Reading one interface, change by change: a small helical binder on UPF0237 protein DBY32_05990

The target was UPF0237 protein DBY32_05990, from Bacteria, and the stretch used may have been only one domain of it. Everything that follows was computed: the structures were models, and each verdict on binding was a prediction resting on a score of the modelled interface, not a measurement.

The target's sequence: MRIVVTIVGKDRVGIIARVSNVLAEHNINILNINQNIMDGFFNMVLIANMENADLQLDKLKEVFNTLGEELGVEARVQSEDIFTAMHRI

The starting binder, a minibinder of 89 residues: DNHFSDDEIKAMAKAILQVIDKVLEEFKEELKKSDEEFTKEELEEKFEEIFERTFEEVFGKVIKNPEIREKQREMLKQQFKQIFDFFYQ

Co-folded model of the target and the binder:
């Protein structure tokens, strides 16, 4: 199962490293990263594969909610099901 | 350089997540109304219409500076396009 992780908020040192480390700790492979910084505002979207993850999506959402609070940013995890449900072809 | 206060950054981050949630929900509801299959072009047109409407509804209350608002609009548009292209190969 693939997921989309969105991180938005105040830019600070180490956001990408912390996010990447959490994903690696749970055996989640990053497929694509796009980040933008605009006047101290950080916006990152990454796509990952949790096929071999050691936890379920609902738990991962909790992990990222906690990480967002620690970093002072908003973090959201969405499954590919939202996006594939929009794709009926 | 354009600086954002901490309160402005928080409001922008929450607004971005609101736009994402509303766009995905409205898009899903639009697809439920029809058993028809849509081409990629038709899906892109529906998506852009929903995005533009939702962005103005949410960000019109958050960012008053039109230059900053347009930068956020373009950044979110590119972000959605990357996700869309990734899942709708």
């Amino acid at each position: 199962m693939r997921i989309v992780v969105t991180i938005v908020g105040k830019d600070r040192v180490g956001i990408i490293a912390r996010v990447s480390n959490v994903l690696a700790e749970h055996n989640i492979n990053i497929l694509n990263i796009n980040q933008n910084i605009m006047d101290g505002f950080f916006n990152m979207v990454l796509i990952a594969n949790m096929e071999n993850a050691d936890l379920q999506l609902d738990k991962l959402k909790e992990v990222f909610n906690t990480l967002g609070e620690e970093l002072g940013v908003e973090a959201r995890v969405q499954s590919e099901d939202i996006f594939t449900a929009m794709h009926r072809i | 350089d354009n600086h954002f206060s901490d309160d402005e950054i928080k409001a922008m981050a929450k607004a971005i997540l609101q736009v994402i949630d509303k766009v995905l929900e409205e898009f899903k509801e639009e697809l439920k109304k029809s058993d028809e299959e849509f081409t990629k072009e038709e899906l892109e047109e529906k998506f852009e219409e929903i995005f533009e409407r939702t962005f103005e509804e949410v960000f019109g209350k958050v960012i008053k500076n039109p230059e900053i608002r347009e930068k956020q609009r373009e950044m979110l548009k590119q972000q959605f396009k990357q996700i869309f292209d990734f899942f709708y190969q």

The starting design laid two of its helices on the target. Along helix 1, binder residues Ile9, Met12, Ala13, Ile16 and Leu17 ran over the target's strands, meeting Val8 and Phe41 repeatedly, with Gly9, Lys10, Glu74 and Arg76 around them. Binder Asp6 and Asp21 formed salt bridges with target Lys10 and Arg76. Further along, Leu24, Phe27 and Leu31 leaned on the target's helix at Ile82, Phe83 and Met86. Helix 3 crossed a mixed strip of target Met38, Asn36, Asn43, Asn34, Val45 and Ile47, then ended in three aromatics, Phe86, Phe87 and Tyr88. Just ahead of helix 1, Phe4 sat on target Asp39. Each candidate below changed the best design so far.

1. The first candidate carried H3N, A13S and Q82M. Against the starting design, the three together were predicted to be stronger, so they were carried forward. On helix 3, Gln82 had hydrogen bonded to target Asn34; Met82 gave that up and packed on Asn32, Asn34, Val45 and Ile47. The longer nonpolar side chain probably suited Val45 and Ile47. Ser13 kept target Val8 but lost Phe41 and Glu74, while Asn3, in the loop, only grazed Asp39. Nothing here separated the three changes.

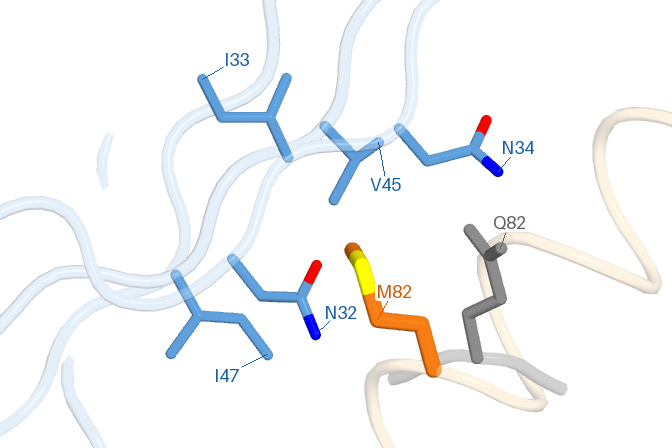
Close-up of Q82M, with the old side chain in gray, the new one in orange, and target residues Asn32, Ile33, Asn34, Val45 and Ile47 in blue. Only one of the repeated predictions is pictured each time, with dashes for its possible hydrogen bonds; the text counts only contacts that most of the models share.

2. Next came F4M, S13H and L17I. For the binder in complex with the target, the set was predicted to be a strongly affinity-reducing change, and it was dropped. Phe4 had packed on target Met38, Asp39 and Phe41; Met4 kept only a faint contact with Phe41. His13 gained Gly9 and Phe41 beside Val8, and Ile17 held everything Leu17 had held. Elsewhere, the salt bridge from binder Asp6 to target Lys10 disappeared, and Ile9 lost Gly9 and Lys10. The lost charge pairing may have contributed, but the blame could not be assigned to one change.

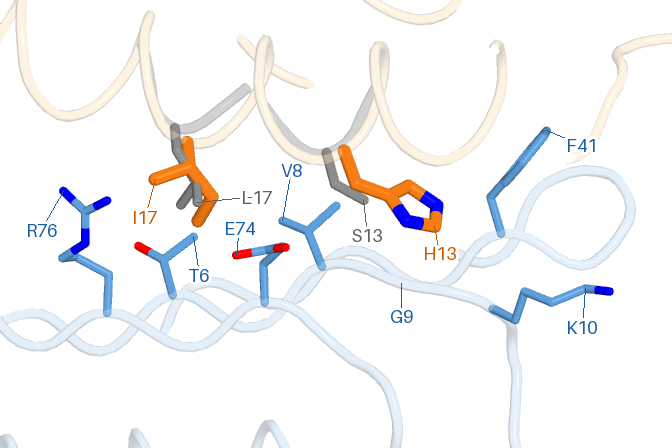
Close-up of L17I and S13H, with target residues Thr6, Val8, Gly9, Lys10, Phe41, Glu74 and Arg76.

3. The following candidate paired F4M with I9E. The pair was thought to leave this binder less able to bind the target, and the best design so far stood. Met4 packed on Phe41 but no longer on Met38 or Asp39. Glu9, on helix 1, still covered target Gly9, Lys10 and Phe41, and its side chain even hydrogen bonded to the backbone of Lys10. The salt bridge between Asp6 and Lys10 was lost again. One plausible reason is that a charged side chain suited the ring of Phe41 less well than nonpolar Ile9 had.

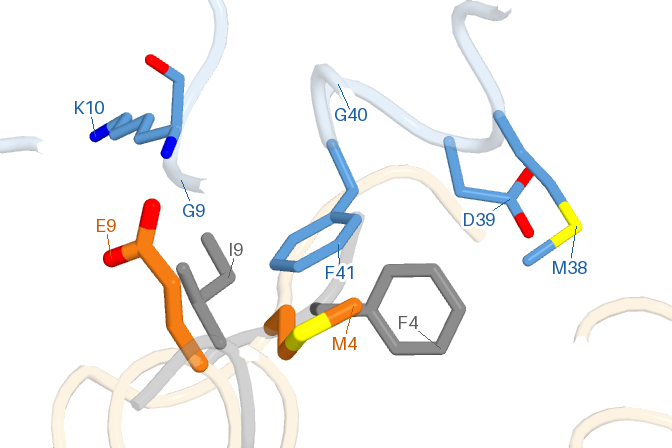
Close-up of I9E and F4M, with target residues Gly9, Lys10, Met38, Asp39, Gly40 and Phe41.

4. Then L31V and F87M were flagged together: probably tighter than the best design so far, by the prediction, and so carried forward. Leu31 of the binder had packed on target Ala85 and Met86, whereas Val31 made no lasting contact. Near the end of helix 3, Phe87 had spread over Arg2, Val4, Ile47, Glu80 and Phe83. Met87 packed on Phe83 and Met86 instead, and its backbone kept a hydrogen bond to target His87. On contacts alone this looked like a loss, so they do not explain the gain.

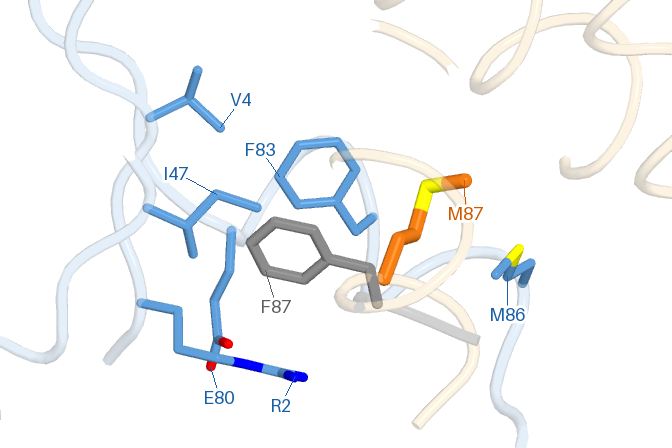
Close-up of F87M, with target residues Arg2, Val4, Ile47, Glu80, Phe83 and Met86.

5. F86V and M87F were tried against that new best, the second restoring the earlier Phe87. The prediction was equivalent, and neither was kept. Phe86 had packed on the target's own Leu31, Asn32 and Ile47; the smaller Val86 lost only Leu31 and kept its backbone hydrogen bond to Arg2. Phe87 returned to Arg2, Val4, Ile47, Glu80 and Phe83. The regained contacts may have offset the lost one, though the pair could not show it.

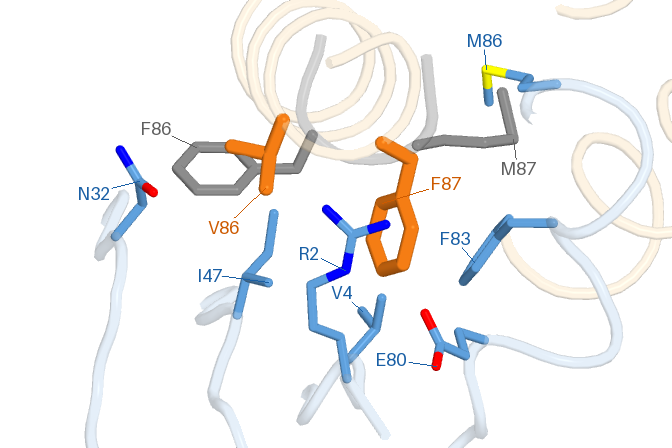
Close-up of M87F and F86V, with target residues Arg2, Val4, Asn32, Ile47, Glu80, Phe83 and Met86.

6. I16G and K28H followed. For the binder in complex with the target, this was predicted to be an affinity-reducing change, and it went no further. Ile16, midway along helix 1, had packed on target Val8 and Phe41. Gly16 has no side chain to do so, which probably cost the design nonpolar contact. His28 stayed on target Ile82 and added a side-chain hydrogen bond to its backbone. Ser13 gained a similar bond to the backbone of Gly9, and Leu43 reached Met86, yet the prediction still fell.

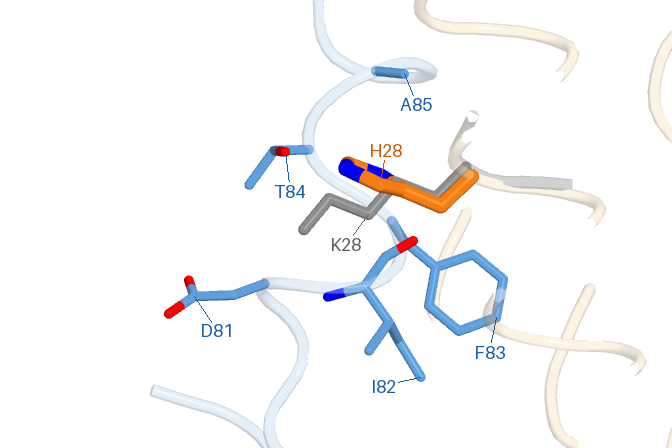
Close-up of K28H, with target residues Asp81, Ile82, Phe83, Thr84 and Ala85.

7. F86V came back, this time with M75I. The two were thought to leave this binder better able to bind the target, and both were carried forward. Ile75 packed on target Asn36 just as Met75 had. Val86 again gave up the target's Leu31 while holding Asn32, Ile47 and the backbone bond to Arg2. Around them, Ile68 picked up Met38, Ile83 picked up Ile47, and Gln72 lost Met38. These shifts were too mixed to explain the gain or to divide it between the two changes.

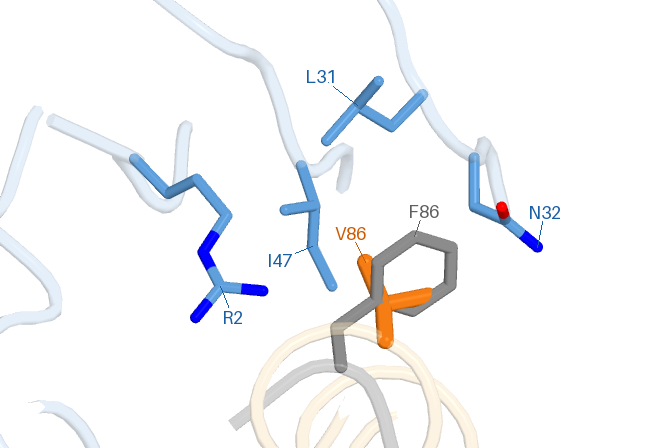
Close-up of F86V, with target residues Arg2, Leu31, Asn32 and Ile47.

8. K71L and Q79M were flagged as probably indistinguishable from the best design so far, and were not adopted. Leu71 packed on target Met38, as Lys71 had. Gln79, in the middle of helix 3, had hydrogen bonded to Asn34 and Asn43 and packed on Asn34 and Val45. Met79 lost those bonds but packed on both asparagines, Met44 and Val45. The extra nonpolar contact may have made up for the missing hydrogen bonds.

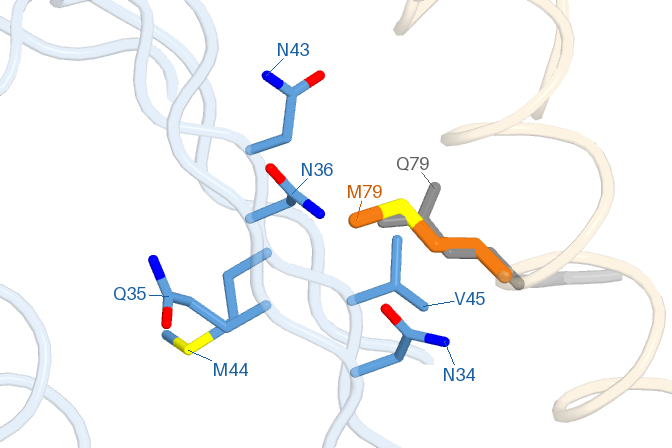
Close-up of Q79M, with target residues Asn34, Gln35, Asn36, Asn43, Met44 and Val45.

9. F4L, E37K and Y88W, set against the best design so far, were predicted to be equivalent and were left out. Leu4 kept target Phe41, lost Met38, and joined Asp39 through a backbone-to-backbone hydrogen bond. Residue 37, in a loop, moved from a faint brush with target Arg88 to an equally faint one with Ile89. Trp88 packed on Met86, where Tyr88 had only skimmed Phe83, Met86 and His87. The larger ring brought no predicted benefit in this company.

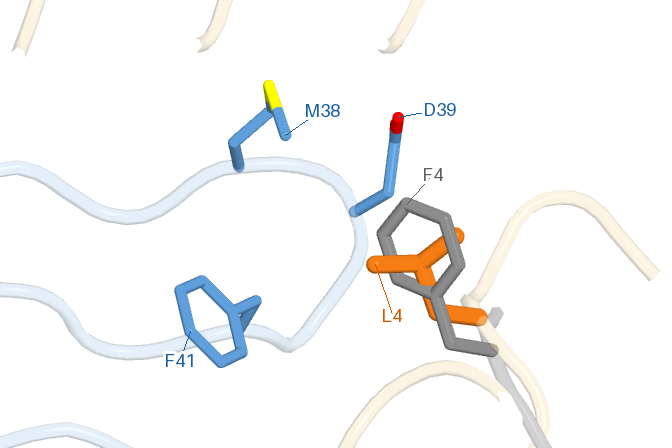
Close-up of F4L, with target residues Met38, Asp39 and Phe41.

10. The next candidate held N3L and Q79V. For the binder in complex with the target, it was predicted to be an affinity-neutral change, and it was not kept. Leu3 packed on target Asp39 and formed a backbone-to-backbone hydrogen bond with it, where Asn3 had made only slight contact. Val79 lost the hydrogen bonds to Asn34 and Asn43 but still packed on Asn34 and Val45. As with Met79, a nonpolar residue seemed tolerable here, probably because Val45 offers it a nonpolar neighbor.

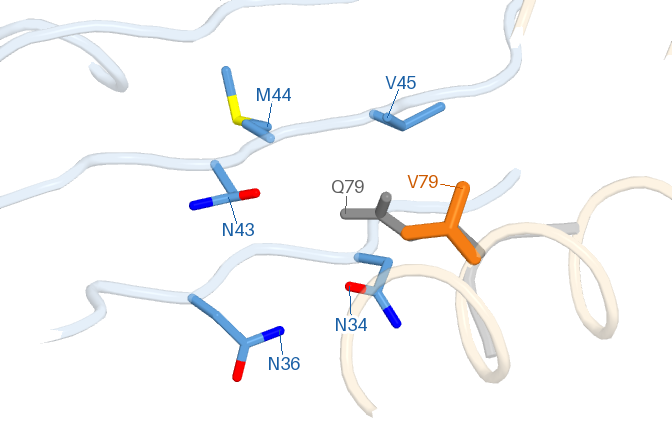
Close-up of Q79V, with target residues Asn34, Asn36, Asn43, Met44 and Val45.

11. L17I and L43M were thought to leave this binder just as able to bind the target, so the best design so far stayed in place. Leu17 had packed on target Thr6, Val8, Glu74 and Arg76. Ile17 held Val8 and Arg76, and added packing and a backbone hydrogen bond at Gln78. On helix 2, Leu43 had barely reached Met86, and Met43 did not settle on anything. Leu and Ile are close in size and polarity, which may be why position 17 took the exchange quietly.

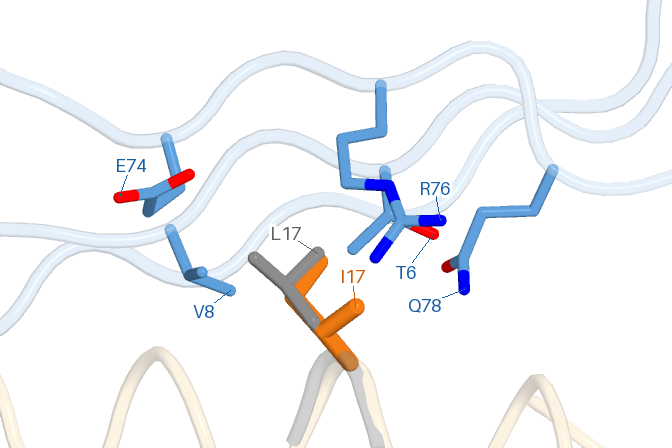
Close-up of L17I, with target residues Thr6, Val8, Glu74, Arg76 and Gln78.

12. S13A and Q72L were flagged as probably indistinguishable from the best design so far, and were set aside. Ala13 packed on target Val8 and regained Phe41. Leu72, on helix 3, packed on Met38, where Gln72 had lightly touched Met38, Phe41 and Asn43. Binder Phe47 gained target Phe83, while Ile68 lost Met38. Both new residues were nonpolar, and the site seemed to accept them without reward.

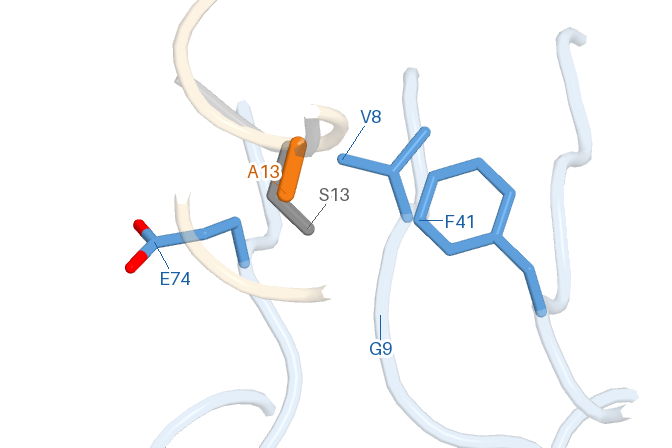
Close-up of S13A, with target residues Val8, Gly9, Phe41 and Glu74.

13. F4M, I9L and Q79R were then made together. Against the best design so far, they were predicted to be much weaker, and they were rejected. Met4 held nothing steadily, so Phe4's contacts with target Met38, Asp39 and Phe41 were gone. Leu9 kept Lys10 and Phe41 but lost Gly9. Arg79 actually had more partners than Gln79, adding Gln35 and a side-chain hydrogen bond to the backbone of Asn43. The loss of the aromatic at position 4 may have mattered, but three changes together leave that open.

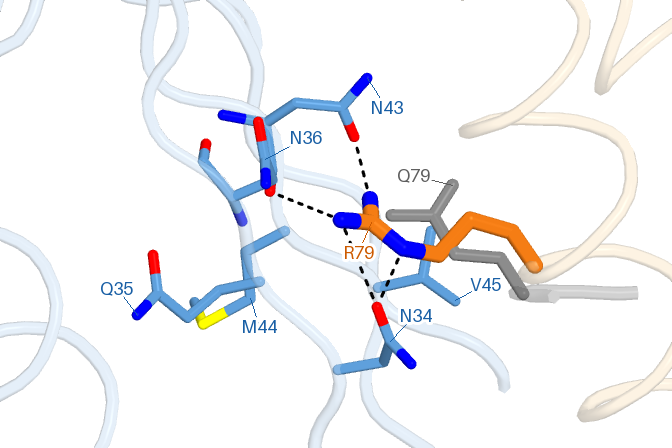
Close-up of Q79R, with target residues Asn34, Gln35, Asn36, Asn43, Met44 and Val45.

14. F4L and Y88W returned without E37K. For the binder in complex with the target, the pair was predicted to be an affinity-neutral change, and it was not carried forward. Leu4 again kept Phe41 and the backbone-to-backbone bond with target Asp39, and Trp88 again packed on Met86. Since the earlier trio had also come out level, Lys37 appeared to add or cost little. Leu4 probably got by because it remained nonpolar against Phe41.

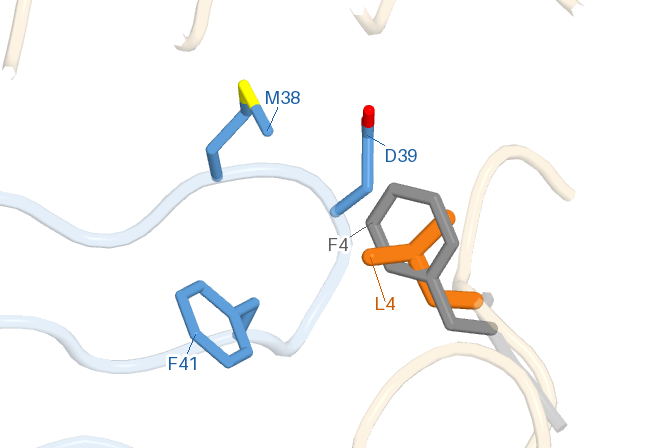
Close-up of F4L, with target residues Met38, Asp39 and Phe41.

15. L43N and Q72H came next. They were thought to leave this binder better able to bind the target, and they were carried forward. Asn43 touched target Met86 as lightly as Leu43 had. His72 packed properly on Met38 and Phe41, where Gln72 had only brushed them; an aromatic ring probably suited Phe41. Leu17 also gained packing and a backbone hydrogen bond at Gln78, although Asp21 lost its salt bridge with Arg76. The gain belonged to the pair, since neither change was tested alone.

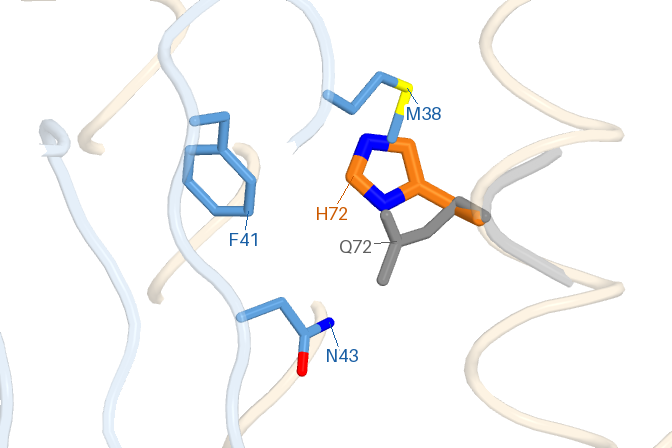
Close-up of Q72H, with target residues Met38, Phe41 and Asn43.

16. N2F and Q89L, at the two ends of the binder, were flagged as probably indistinguishable from the best design so far, and were not adopted. Phe2 packed on target Asp39, which Asn2 had scarcely met. Leu89 touched Arg2 as faintly as Gln89 had. A large nonpolar ring beside a charged aspartate probably had little to gain.

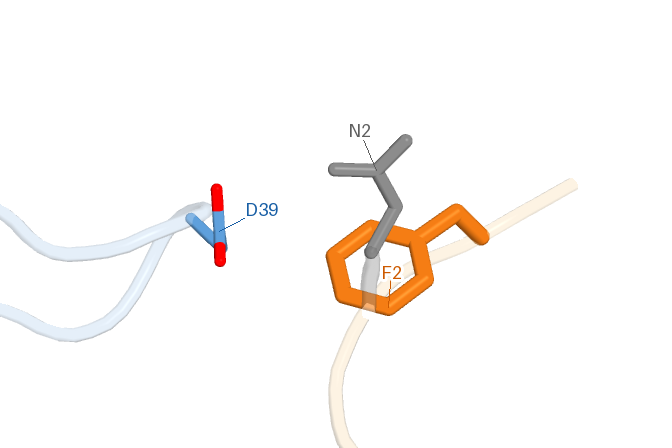
Close-up of N2F, with the old binder laid onto the new pose and target residue Asp39.

17. L17V and D21Y, measured against the best design so far, were predicted to be weaker, and were dropped. Val17 kept target Val8 and Arg76 but lost Thr6, Glu74, Gln78 and the backbone bond to Gln78. Tyr21 packed on Gln78, which Asp21 had barely touched. At a distance, Phe4 let go of Asp39 and Phe41. The shorter side chain at 17 probably covered less of the strands, though Tyr21 may share the responsibility.

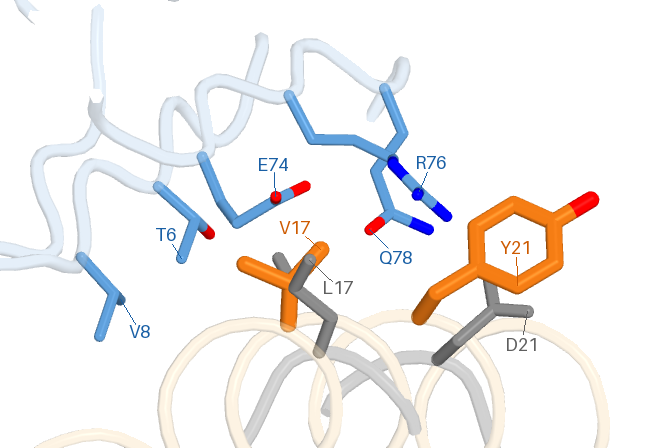
Close-up of L17V and D21Y, with target residues Thr6, Val8, Glu74, Arg76 and Gln78.

18. I9R and Q79N were tried together. For the binder in complex with the target, this was predicted to be an affinity-reducing change, and it was not kept. Arg9 still packed on Lys10 and Phe41 but lost Gly9, and it put a positive charge beside a positively charged target lysine, a likely penalty. Asn79 kept the hydrogen bonds to Asn34 and Asn43, and its packing on Val45, but no longer packed on Asn34. Phe4 again lost Asp39 and Phe41.

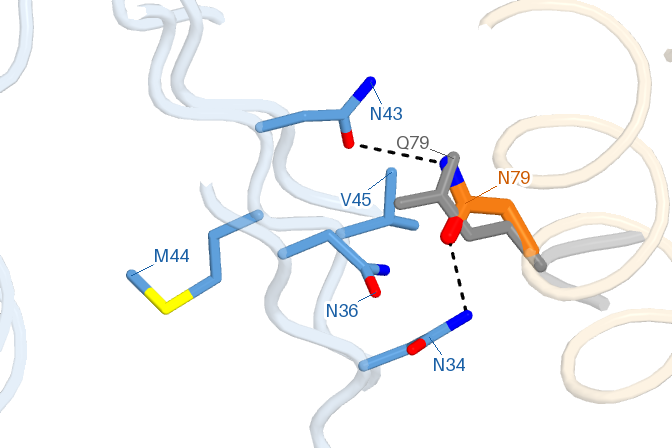
Close-up of Q79N, with target residues Asn34, Asn36, Asn43, Met44 and Val45.

19. N2H, L17I and E37K made up another candidate. The trio was thought to leave this binder just as able to bind the target, and the best design so far was unchanged. Ile17 reproduced all of Leu17's contacts, including the backbone hydrogen bond to Gln78. His2 lost the slight touch on Asp39, and Lys37 grazed Ile89 instead of Arg88. With the main contacts intact, little change was to be expected.

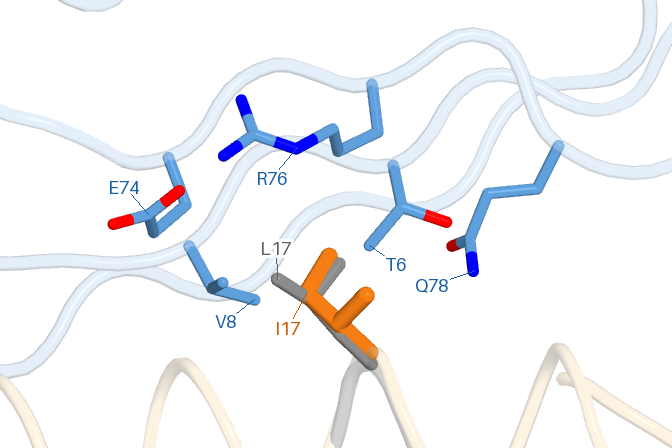
Close-up of L17I, with target residues Thr6, Val8, Glu74, Arg76 and Gln78.

The best design overall was therefore the one that had taken on L43N and Q72H, on top of H3N, A13S, Q82M, L31V, F87M, M75I and F86V. It was predicted to bind far better than the starting design.

The final binder: DNNFSDDEIKAMSKAILQVIDKVLEEFKEEVKKSDEEFTKEENEEKFEEIFERTFEEVFGKVIKNPEIREKHREILKQQFKMIFDVMYQ

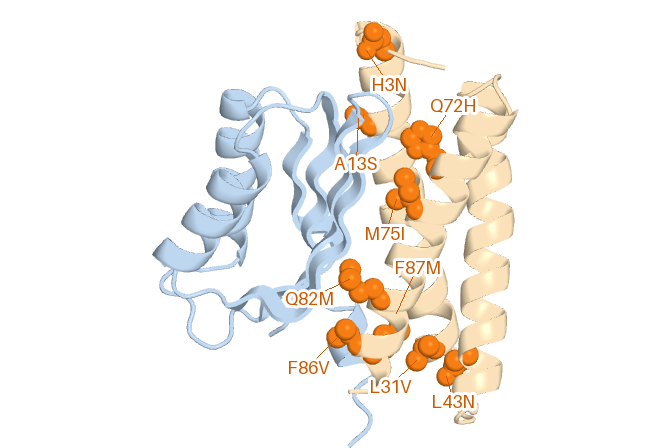
The whole final complex, with the target in pale blue, the binder in pale orange, and the side chains that differ from the starting design as orange spheres.

So what does this target want from a binder? The predictions favor a nonpolar face on helix 1, set against target Val8 and Phe41. Ile9 and Ile16 are worth keeping: Glu, Leu and Arg at 9, and Gly at 16, all appeared in weaker candidates, though never alone. Position 17 wants Leu or Ile; Val looked worse, but only alongside D21Y. Position 13 seems content with a small residue, Ser or Ala, while His there appeared only in a much weaker trio. Ahead of the helix, Phe4 is the safest choice. Leu4 came out level twice, whereas Met4 was present in three weaker candidates, always with company.

On helix 3, the predictions favor Met82 over the strip of Asn34, Val45 and Ile47, and His72 against Met38 and Phe41. Ile75, Val86 and Met87 also belong to the improved designs, but their separate shares are unknown, and Phe87 was tolerated when paired with Val86. Position 79 accepts Gln, Met or Val, so its hydrogen bonds to the asparagines look replaceable. Arg and Asn there came only with changes at Ile9, so they remain unjudged.

Changes at the edges, at positions 2, 3, 37, 88 and 89, gave no clear predicted gain, so effort is better spent on the center. Above all, the predictions advise against putting charge at position 9, or removing the side chain at 16, in the hope that a new hydrogen bond elsewhere will pay for it.